Researcher: The binder covers a helical surface of vacuolar protein sorting-associated protein 2-like protein 1, from flowering plants, where leucines and other nonpolar side chains lie among charged ones.

The target sequence is: MSFLFGQKKSPAELLRENKRMLDKSIREIERERQGLQNQEKKLIAEIKKTAKQGQMGAVKVMAKDLIRTRHQITKFYALKSQLQGVSLRIQTLKSTQAMGEAMKGVTKAMGQMNRQMKPTSFAEDYARV

The starting design, a 63-residue minibinder, is: SLILRRIAQLIRNSGRLAEYYRDEAGDPPTAQAFEDIRLELVQIYNDKAPDERRRRRRRGGNQ

Computed backbone of the complex, before any changes:
């Protein structure tokens, strides 16, 4: 660790940072999606008004913008879902890593203190990995 | 965009985690899991970049 001058964060710190950044990103995606949905509603109303005025050239441009806005909304929903999936996978790995560190500490430091050995049931969960 | 910057940092951090579990912890399954996460984040980043921020003349995708 000191070989890297401590400029590198520990695995636990990287995991916490990733969790924090994922949570922030998911919240901001929702805010942007909500803003786009408000924009969509306004654009629909503007299209109706402009069509009643007979300005069909402008309506064509607005319809293109509406389609683009709807595609963006769909992409933000998909992006949120993808990031939530990544967050769950990291959370699973974080729990597995924390369990492994606890077991290493028990096994490595005091091999003879077997009365405090890891509970049998979660050792079976680790066997899957 | 802030979202793209965060995804780029997530990519970096996931790569560092993969390296740690491969090279220091000796845990290839966990290392592979973080590499898979990194690759998925790269995919997400590439899907997002053309839509939002690439037109702002940011010098080359800053991966």
């Amino acid at each position: 660790m000191s070989f890297l001058f401590g400029q590198k964060k520990s695995p636990a710190e990287l995991l916490r940072e990733n969790k924090r950044m994922l949570d922030k990103s998911i919240r901001e995606i929702e805010r942007e999606r909500q803003g786009l949905q408000n924009q969509e509603k306004k654009l629909i109303a503007e299209i109706k008004k402009t069509a009643k005025q007979g300005q069909m050239g402008a309506v064509k441009v607005m319809a293109k913008d509406l389609i683009r806005t709807r595609h963006q909304i769909t992409k933000f929903y998909a992006l949120k879902s993808q990031l939530q999936g990544v967050s769950l996978r990291i959370q699973t790995l974080k729990s597995t890593q924390a369990m492994g560190e606890a077991m290493k500490g028990v096994t490595k430091a005091m091999g003879q203190m077997n009365r405090q050995m890891k509970p049998t049931s979660f050792a079976e969960d680790y066997a899957r990995v | 965009s802030l979202i793209l910057r965060r995804i780029a940092q997530l990519i970096r951090n996931s790569g560092r985690l993969a390296e740690y579990y491969r090279d220091e912890a000796g845990d290839p399954p966990t290392a592979q899991a973080f590499e898979d996460i990194r690759l998925e984040l790269v995919q997400i980043y590439n899907d997002k970049a053309p839509d939002e921020r690439r037109r702002r003349r940011r010098r080359g995708g800053n991966q």

How does it sit?

Modeller: Its first helix runs along target P11 to E28, and its second along target K75 to L93. All structures and effects here are computed by a structure prediction model, not measured. Each candidate makes replacements in the binder and is compared with the baseline, the best design so far.

Researcher: What does I3->V/Y21->K do?

Modeller: Predicted binding is weaker. In the first helix, V3 keeps the contact I3 had with target E28 and adds I29, while K21 hydrogen-bonds to target Q97, which Y21 only grazed. However, binder R54 ends up near target K75, and repulsion between these positive charges may offset the gains.

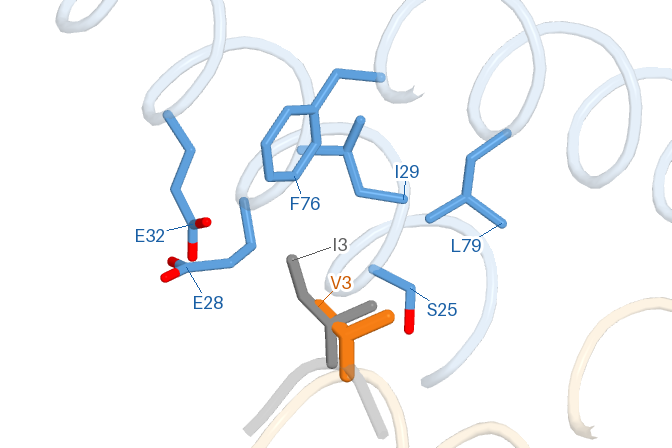
I3->V near target E28 and I29, with the old side chain gray, the new one orange and target residues blue. Dashes in these pictures mark polar contacts in a single prediction; the text follows the consensus of the predictions, so the two can differ.

Researcher: And Y21->I/D51->N?

Modeller: The modelled interface deteriorates sharply. I21 lies against target M99 instead of Q97, and binder T30 reaches target A98, but binder N13 leaves target L14. In the second helix, neutral N51 gives up the salt bridge D51 made with target K75 and finds no lasting partner, a plausible cost.

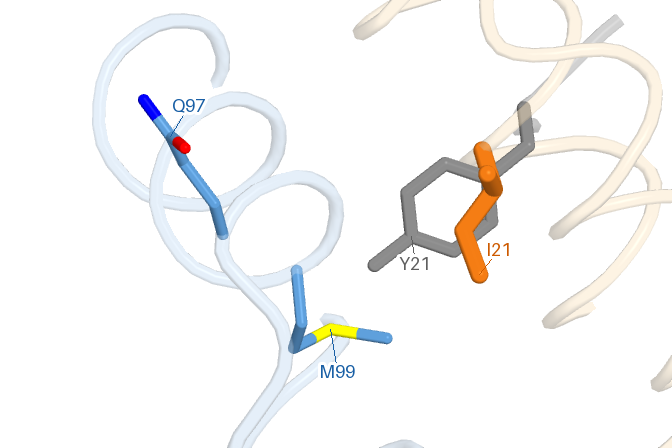
Y21->I beside target Q97 and M99.

Researcher: How does E40->D/L41->F fare?

Modeller: It is a poorer predicted binder. D40 retains the salt bridge to target R89 but, being shorter, no longer touches V86. L41 met only target V86, whereas F41 also reaches L22, L83 and I90. The ring may crowd this nonpolar patch, though the contacts don't establish that.

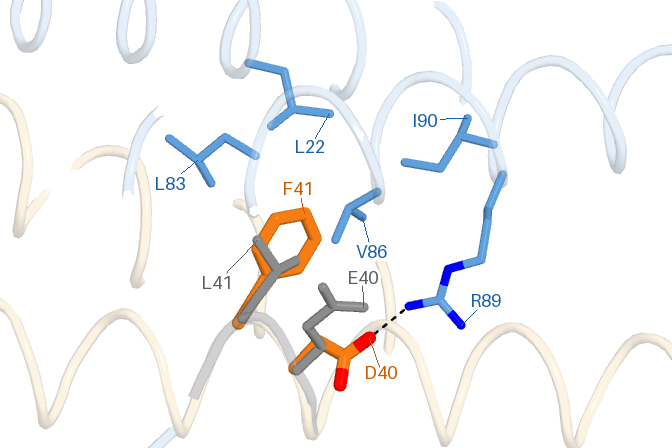
E40->D/L41->F by target L22, V86 and R89, with the old binder overlaid on the new pose.

Researcher: What if the pairing is I7->L/E40->D?

Modeller: Predicted binding is essentially unchanged, so the baseline stays. L7 brushes target L83, where I7 had no regular partner, and D40 again holds target R89 while releasing V86. Aspartate seems tolerable, which points toward F41 as the previous candidate's problem.

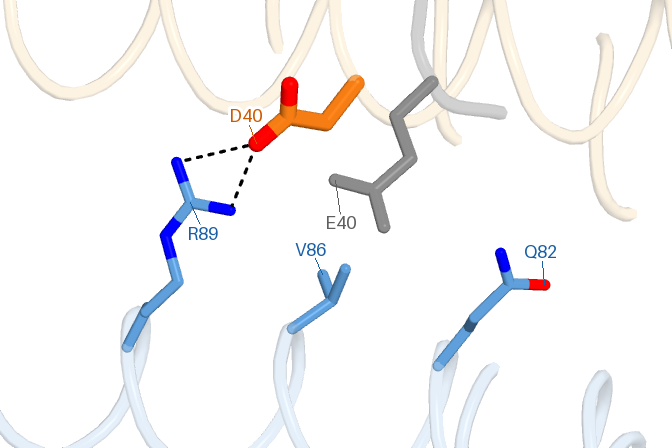
E40->D near target V86 and R89.

Researcher: What about L10->N/I44->M?

Modeller: This candidate is less likely to bind, by the model. L10 rested against target N18, M21 and L22; polar N10 keeps only L22, and binder N13 loses its hydrogen bond to target E17. M44 adds target L79 to the Q82 and L83 that I44 covered. I suspect the lost nonpolar coverage at position 10.

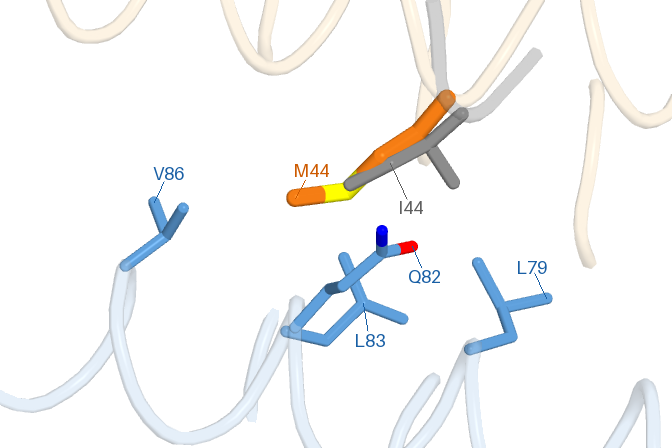
I44->M among target L79, Q82 and L83.

Researcher: And Y20->D/D51->E?

Modeller: Predicted binding is much weaker. The Y20 ring lay against target P11, a typical aromatic-proline pairing, and the small, charged D20 hardly reaches it. E51 still touches target K75 but forms no salt bridge, suggesting that geometry matters as well as charge. Either loss could contribute.

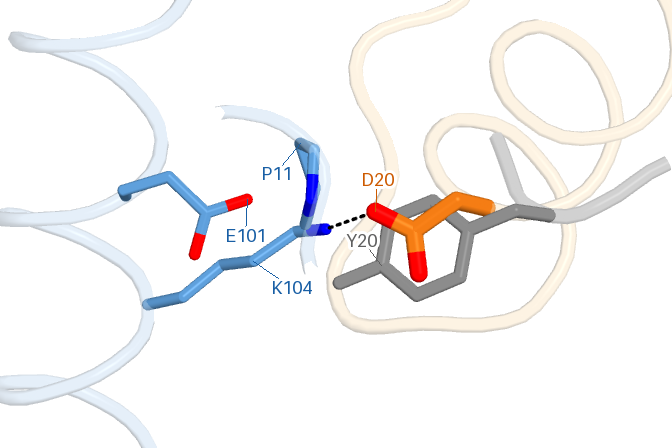
Y20->D with target P11, E101 and K104.

Researcher: What happens with I3->A/I37->V?

Modeller: The pair is predicted to impair binding severely. A3 only skims target S25, E28 and I29, where I3 sat firmly against E28. V37 keeps the partners of I37, target R89 and I90. Both replacements remove nonpolar bulk and may loosen the fit, but the contacts hardly explain so large a drop.

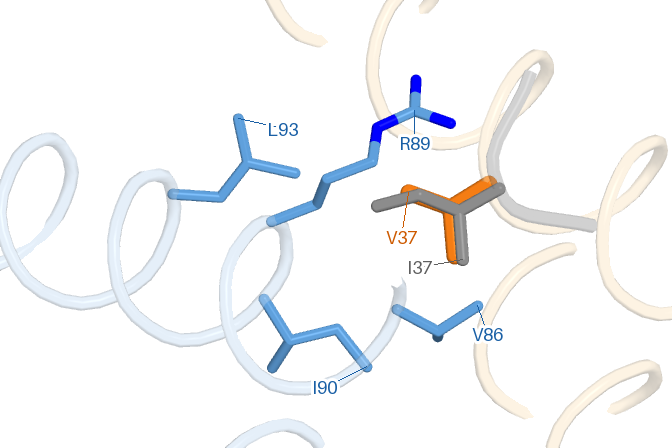
I37->V facing target R89 and I90.

Researcher: How about L10->Y/F34->M?

Modeller: It is a far poorer predicted binder. Y10 still touches target M21 and L22 and hydrogen-bonds to S25 and the M21 backbone, but loses N18. Its neighbours let go too: binder R6 of target K24, binder Q9 of target M21, and binder N13 of its bond to target E17. M34 meets target L15 and L93, as F34 did. The larger tyrosine may be nudging the first helix away.

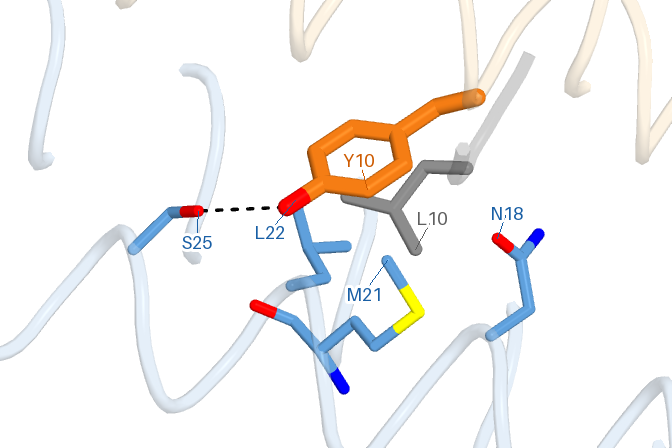
L10->Y among target N18, M21, L22 and S25.

Researcher: What does D36->E/E52->D do?

Modeller: The modelled interface is about level with the baseline, and neither replacement is kept. The longer E36 forms a salt bridge with target R89, which D36 scarcely touched, while position 52 stays clear of the target. Since binder E40 already pairs with R89, another acid may add little.

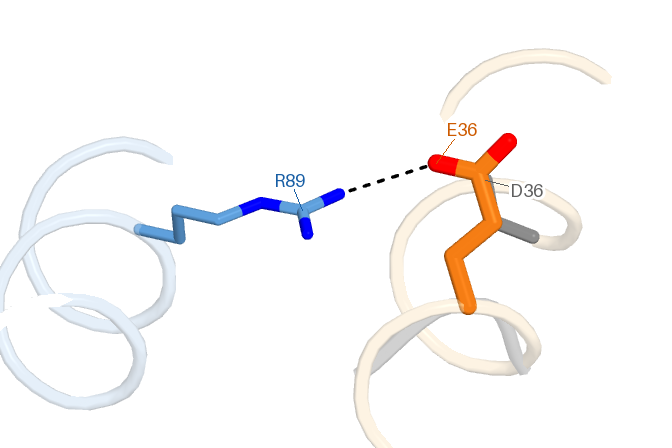
D36->E beside target R89.

Researcher: And R6->M/I44->E?

Modeller: Binding is much less likely, by the model. M6 touches target K24 and S25 but lacks the salt bridge from R6 to target E28. E44 reaches target L79 and Q82 while losing L83. Binder I7 gains target L79, but binder E40 and L41 both leave target V86. A carboxylate is probably ill suited to this leucine-rich patch, though both replacements may contribute.

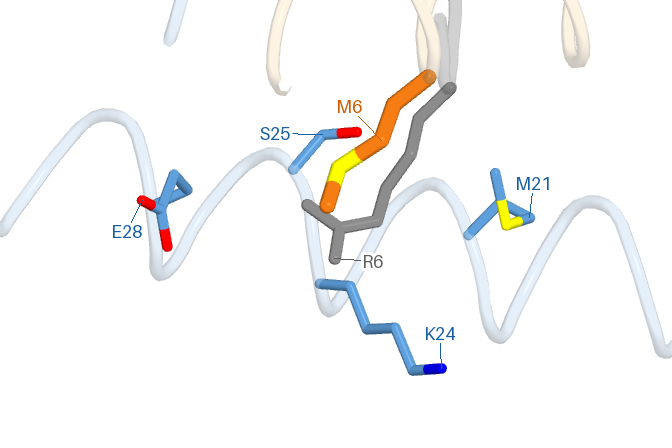
R6->M near target K24, S25 and E28.

Researcher: What about N13->L/E40->L?

Modeller: The modelled interface deteriorates drastically, and the binder can no longer be placed reliably. In the baseline, N13 touches target L14 and hydrogen-bonds to E17 and N18, and E40 pairs with target R89. Leucine side chains can make none of these polar bonds, which may be the reason.

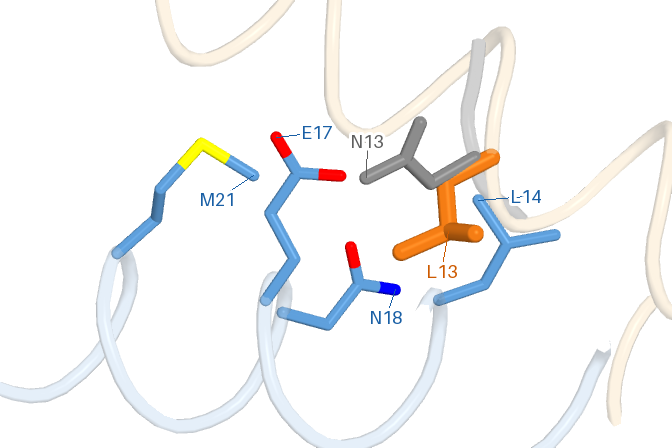
N13->L by target L14, E17 and N18, with the candidate overlaid on the baseline pose.

Researcher: How does L17->W/R53->A come out?

Modeller: Predicted binding is far weaker, and the arrangement is too uncertain to read contacts from. L17 nestles among target P11, L14 and L15, where tryptophan may be too large. R53 has no consistent target partner, although its loss could affect the binder itself.

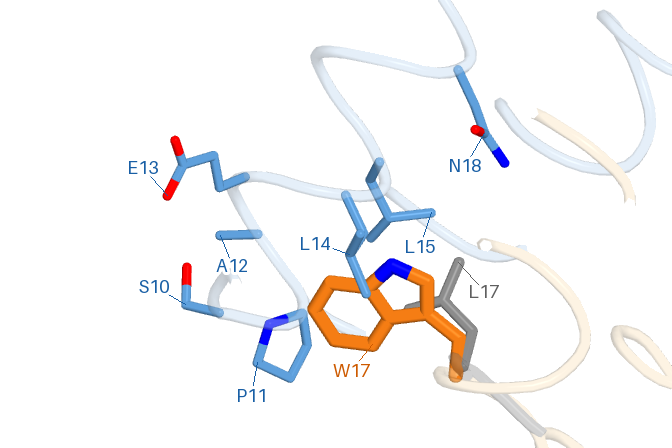
L17->W by target P11, L14 and L15, with the candidate superimposed on the baseline pose.

Researcher: And I37->Y/E52->H?

Modeller: This is a much poorer predicted binder, again without a trustworthy placement. I37 fits against target R89 and I90, while E52 lies off the interface. My inference is that the long, polar-tipped tyrosine cannot fit the space isoleucine fills.

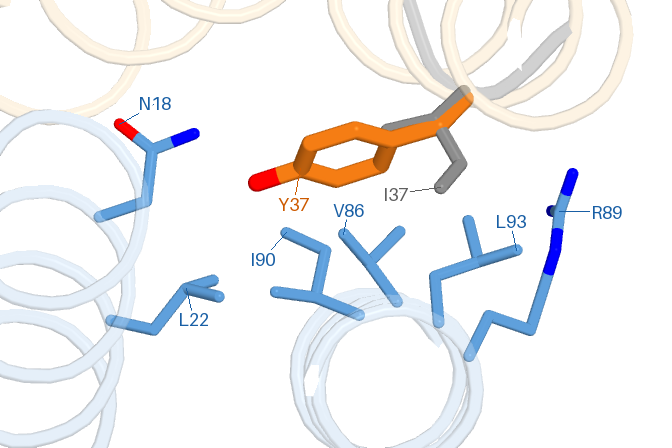
I37->Y near target R89, I90 and L93, with the candidate laid over the baseline pose.

Researcher: What does Y20->R/R53->Y give?

Modeller: It is predicted to impair binding greatly. R20 keeps target P11, touches K8 and hydrogen-bonds to the K9 backbone; Y53, like R53, stays out of contact. The binder shifts, with its R6 gaining target S25 and its E40 losing target V86. Arginine may sit badly beside those lysines, and neither it nor aspartate offers proline an aromatic face.

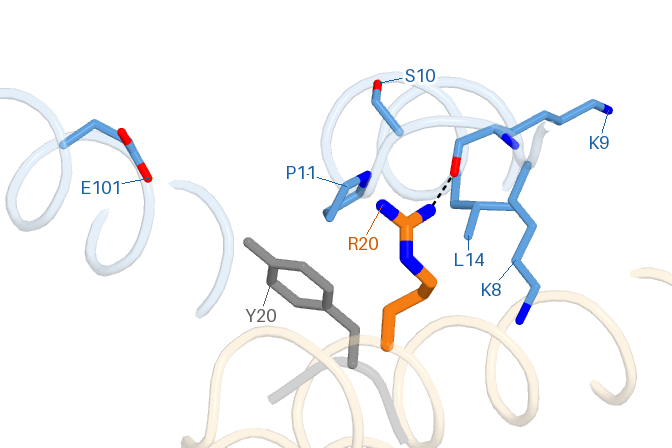
Y20->R near target K8, K9 and P11.

Researcher: What about R6->Y/I44->M?

Modeller: The modelled interface improves, and this becomes the baseline. Y6 gives up the salt bridge to target E28 but lies across M21, K24 and S25. M44 again spans target L79, Q82 and L83. Binder K48 gains target F76, while binder E40 loses target V86. A broad ring and a flexible nonpolar chain plausibly cover these surfaces better, though neither can take sole credit. The missing bridge alone now seems an unlikely explanation for the result with M6.

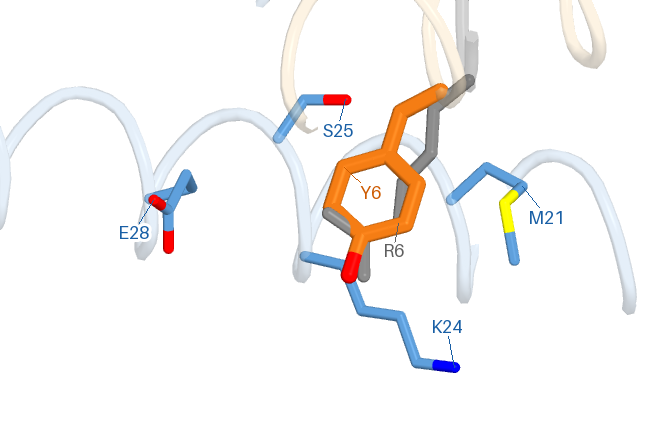
R6->Y with target M21, K24, S25 and E28.

Researcher: On that baseline, what does S14->N/E40->D do?

Modeller: Predicted binding is stronger, and both replacements carry forward. N14 hydrogen-bonds to target N18, as S14 did, while binder N13 loses its own bond to that residue. D40 preserves the salt bridge to target R89, and this time there is no V86 contact to forfeit. The contacts don't explain the gain; bond geometry might.

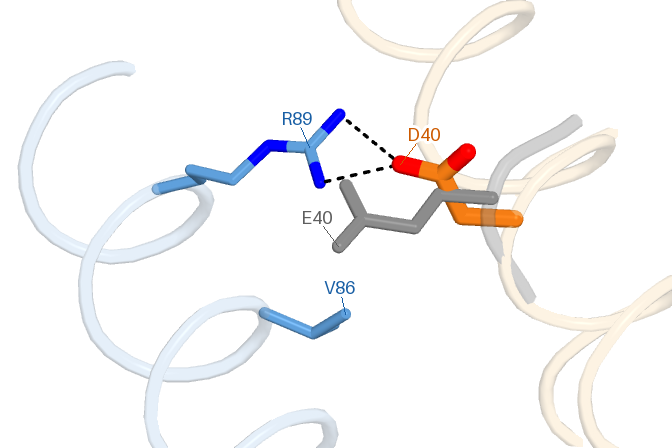
E40->D alongside target V86 and R89.

Researcher: And E24->Y/R59->Q?

Modeller: Predicted binding hardly changes, so the baseline stands. Y24 makes a hydrogen bond to target K8 in place of the salt bridge from E24, and position 59 remains away from the target. That loop lysine seems to accept either partner.

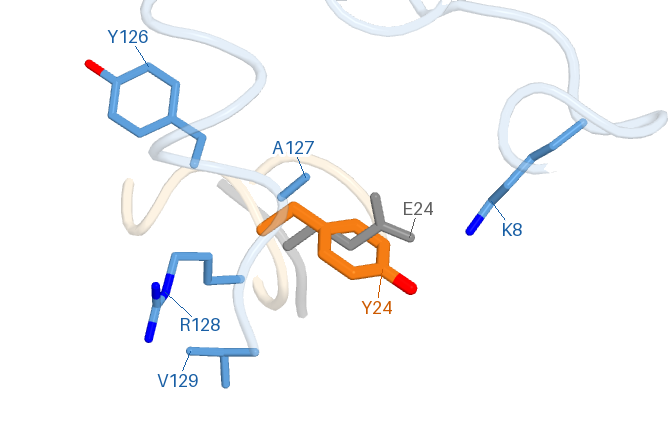
E24->Y with target K8 and Y126 to V129.

Researcher: Which design is best overall?

Modeller: The one carrying R6->Y/S14->N/E40->D/I44->M. It is a far better predicted binder than the start, with a confidently modelled interface.

Its sequence is: SLILRYIAQLIRNNGRLAEYYRDEAGDPPTAQAFEDIRLDLVQMYNDKAPDERRRRRRRGGNQ

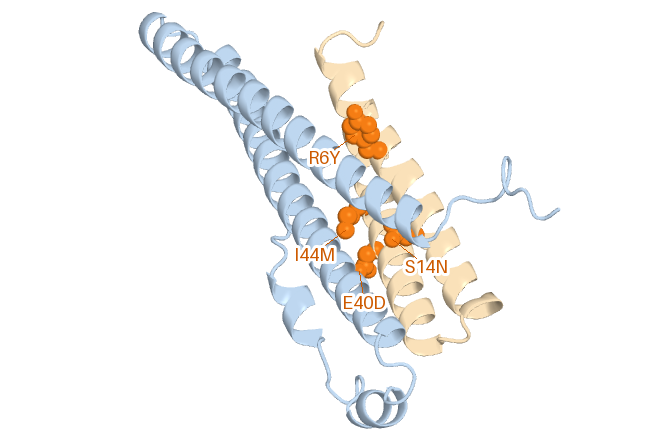
The final complex, with the target pale blue, the binder pale orange and side chains differing from the start as orange spheres.

Researcher: What does this target want from a binder?

Modeller: The predictions favor closely fitted nonpolar side chains with polar partners around them, though paired replacements make each assignment an inference. On the binder's first helix, that means I3 by target E28 and I29, aromatic Y6 over target K24 and S25, L10 against target M21 and L22, L17 among target P11, L14 and L15, and Y20 on target P11. Binder N13 and N14 supply hydrogen bonds to target E17 and N18.

On the second helix, they favor F34 against target L15 and L93, I37 by target R89, and flexible M44 across target L79, Q82 and L83. Acidic binder D40 and D51 pair with target R89 and K75.

They disfavor large aromatics at binder positions 10, 17, 37 and 41, trimming the isoleucines at 3 and 37, charges at 20 or 44, and losing the polar bonds at 13, 40 and 51. Extra contacts alone are no guide, since several candidates gain them and are still poorer predicted binders.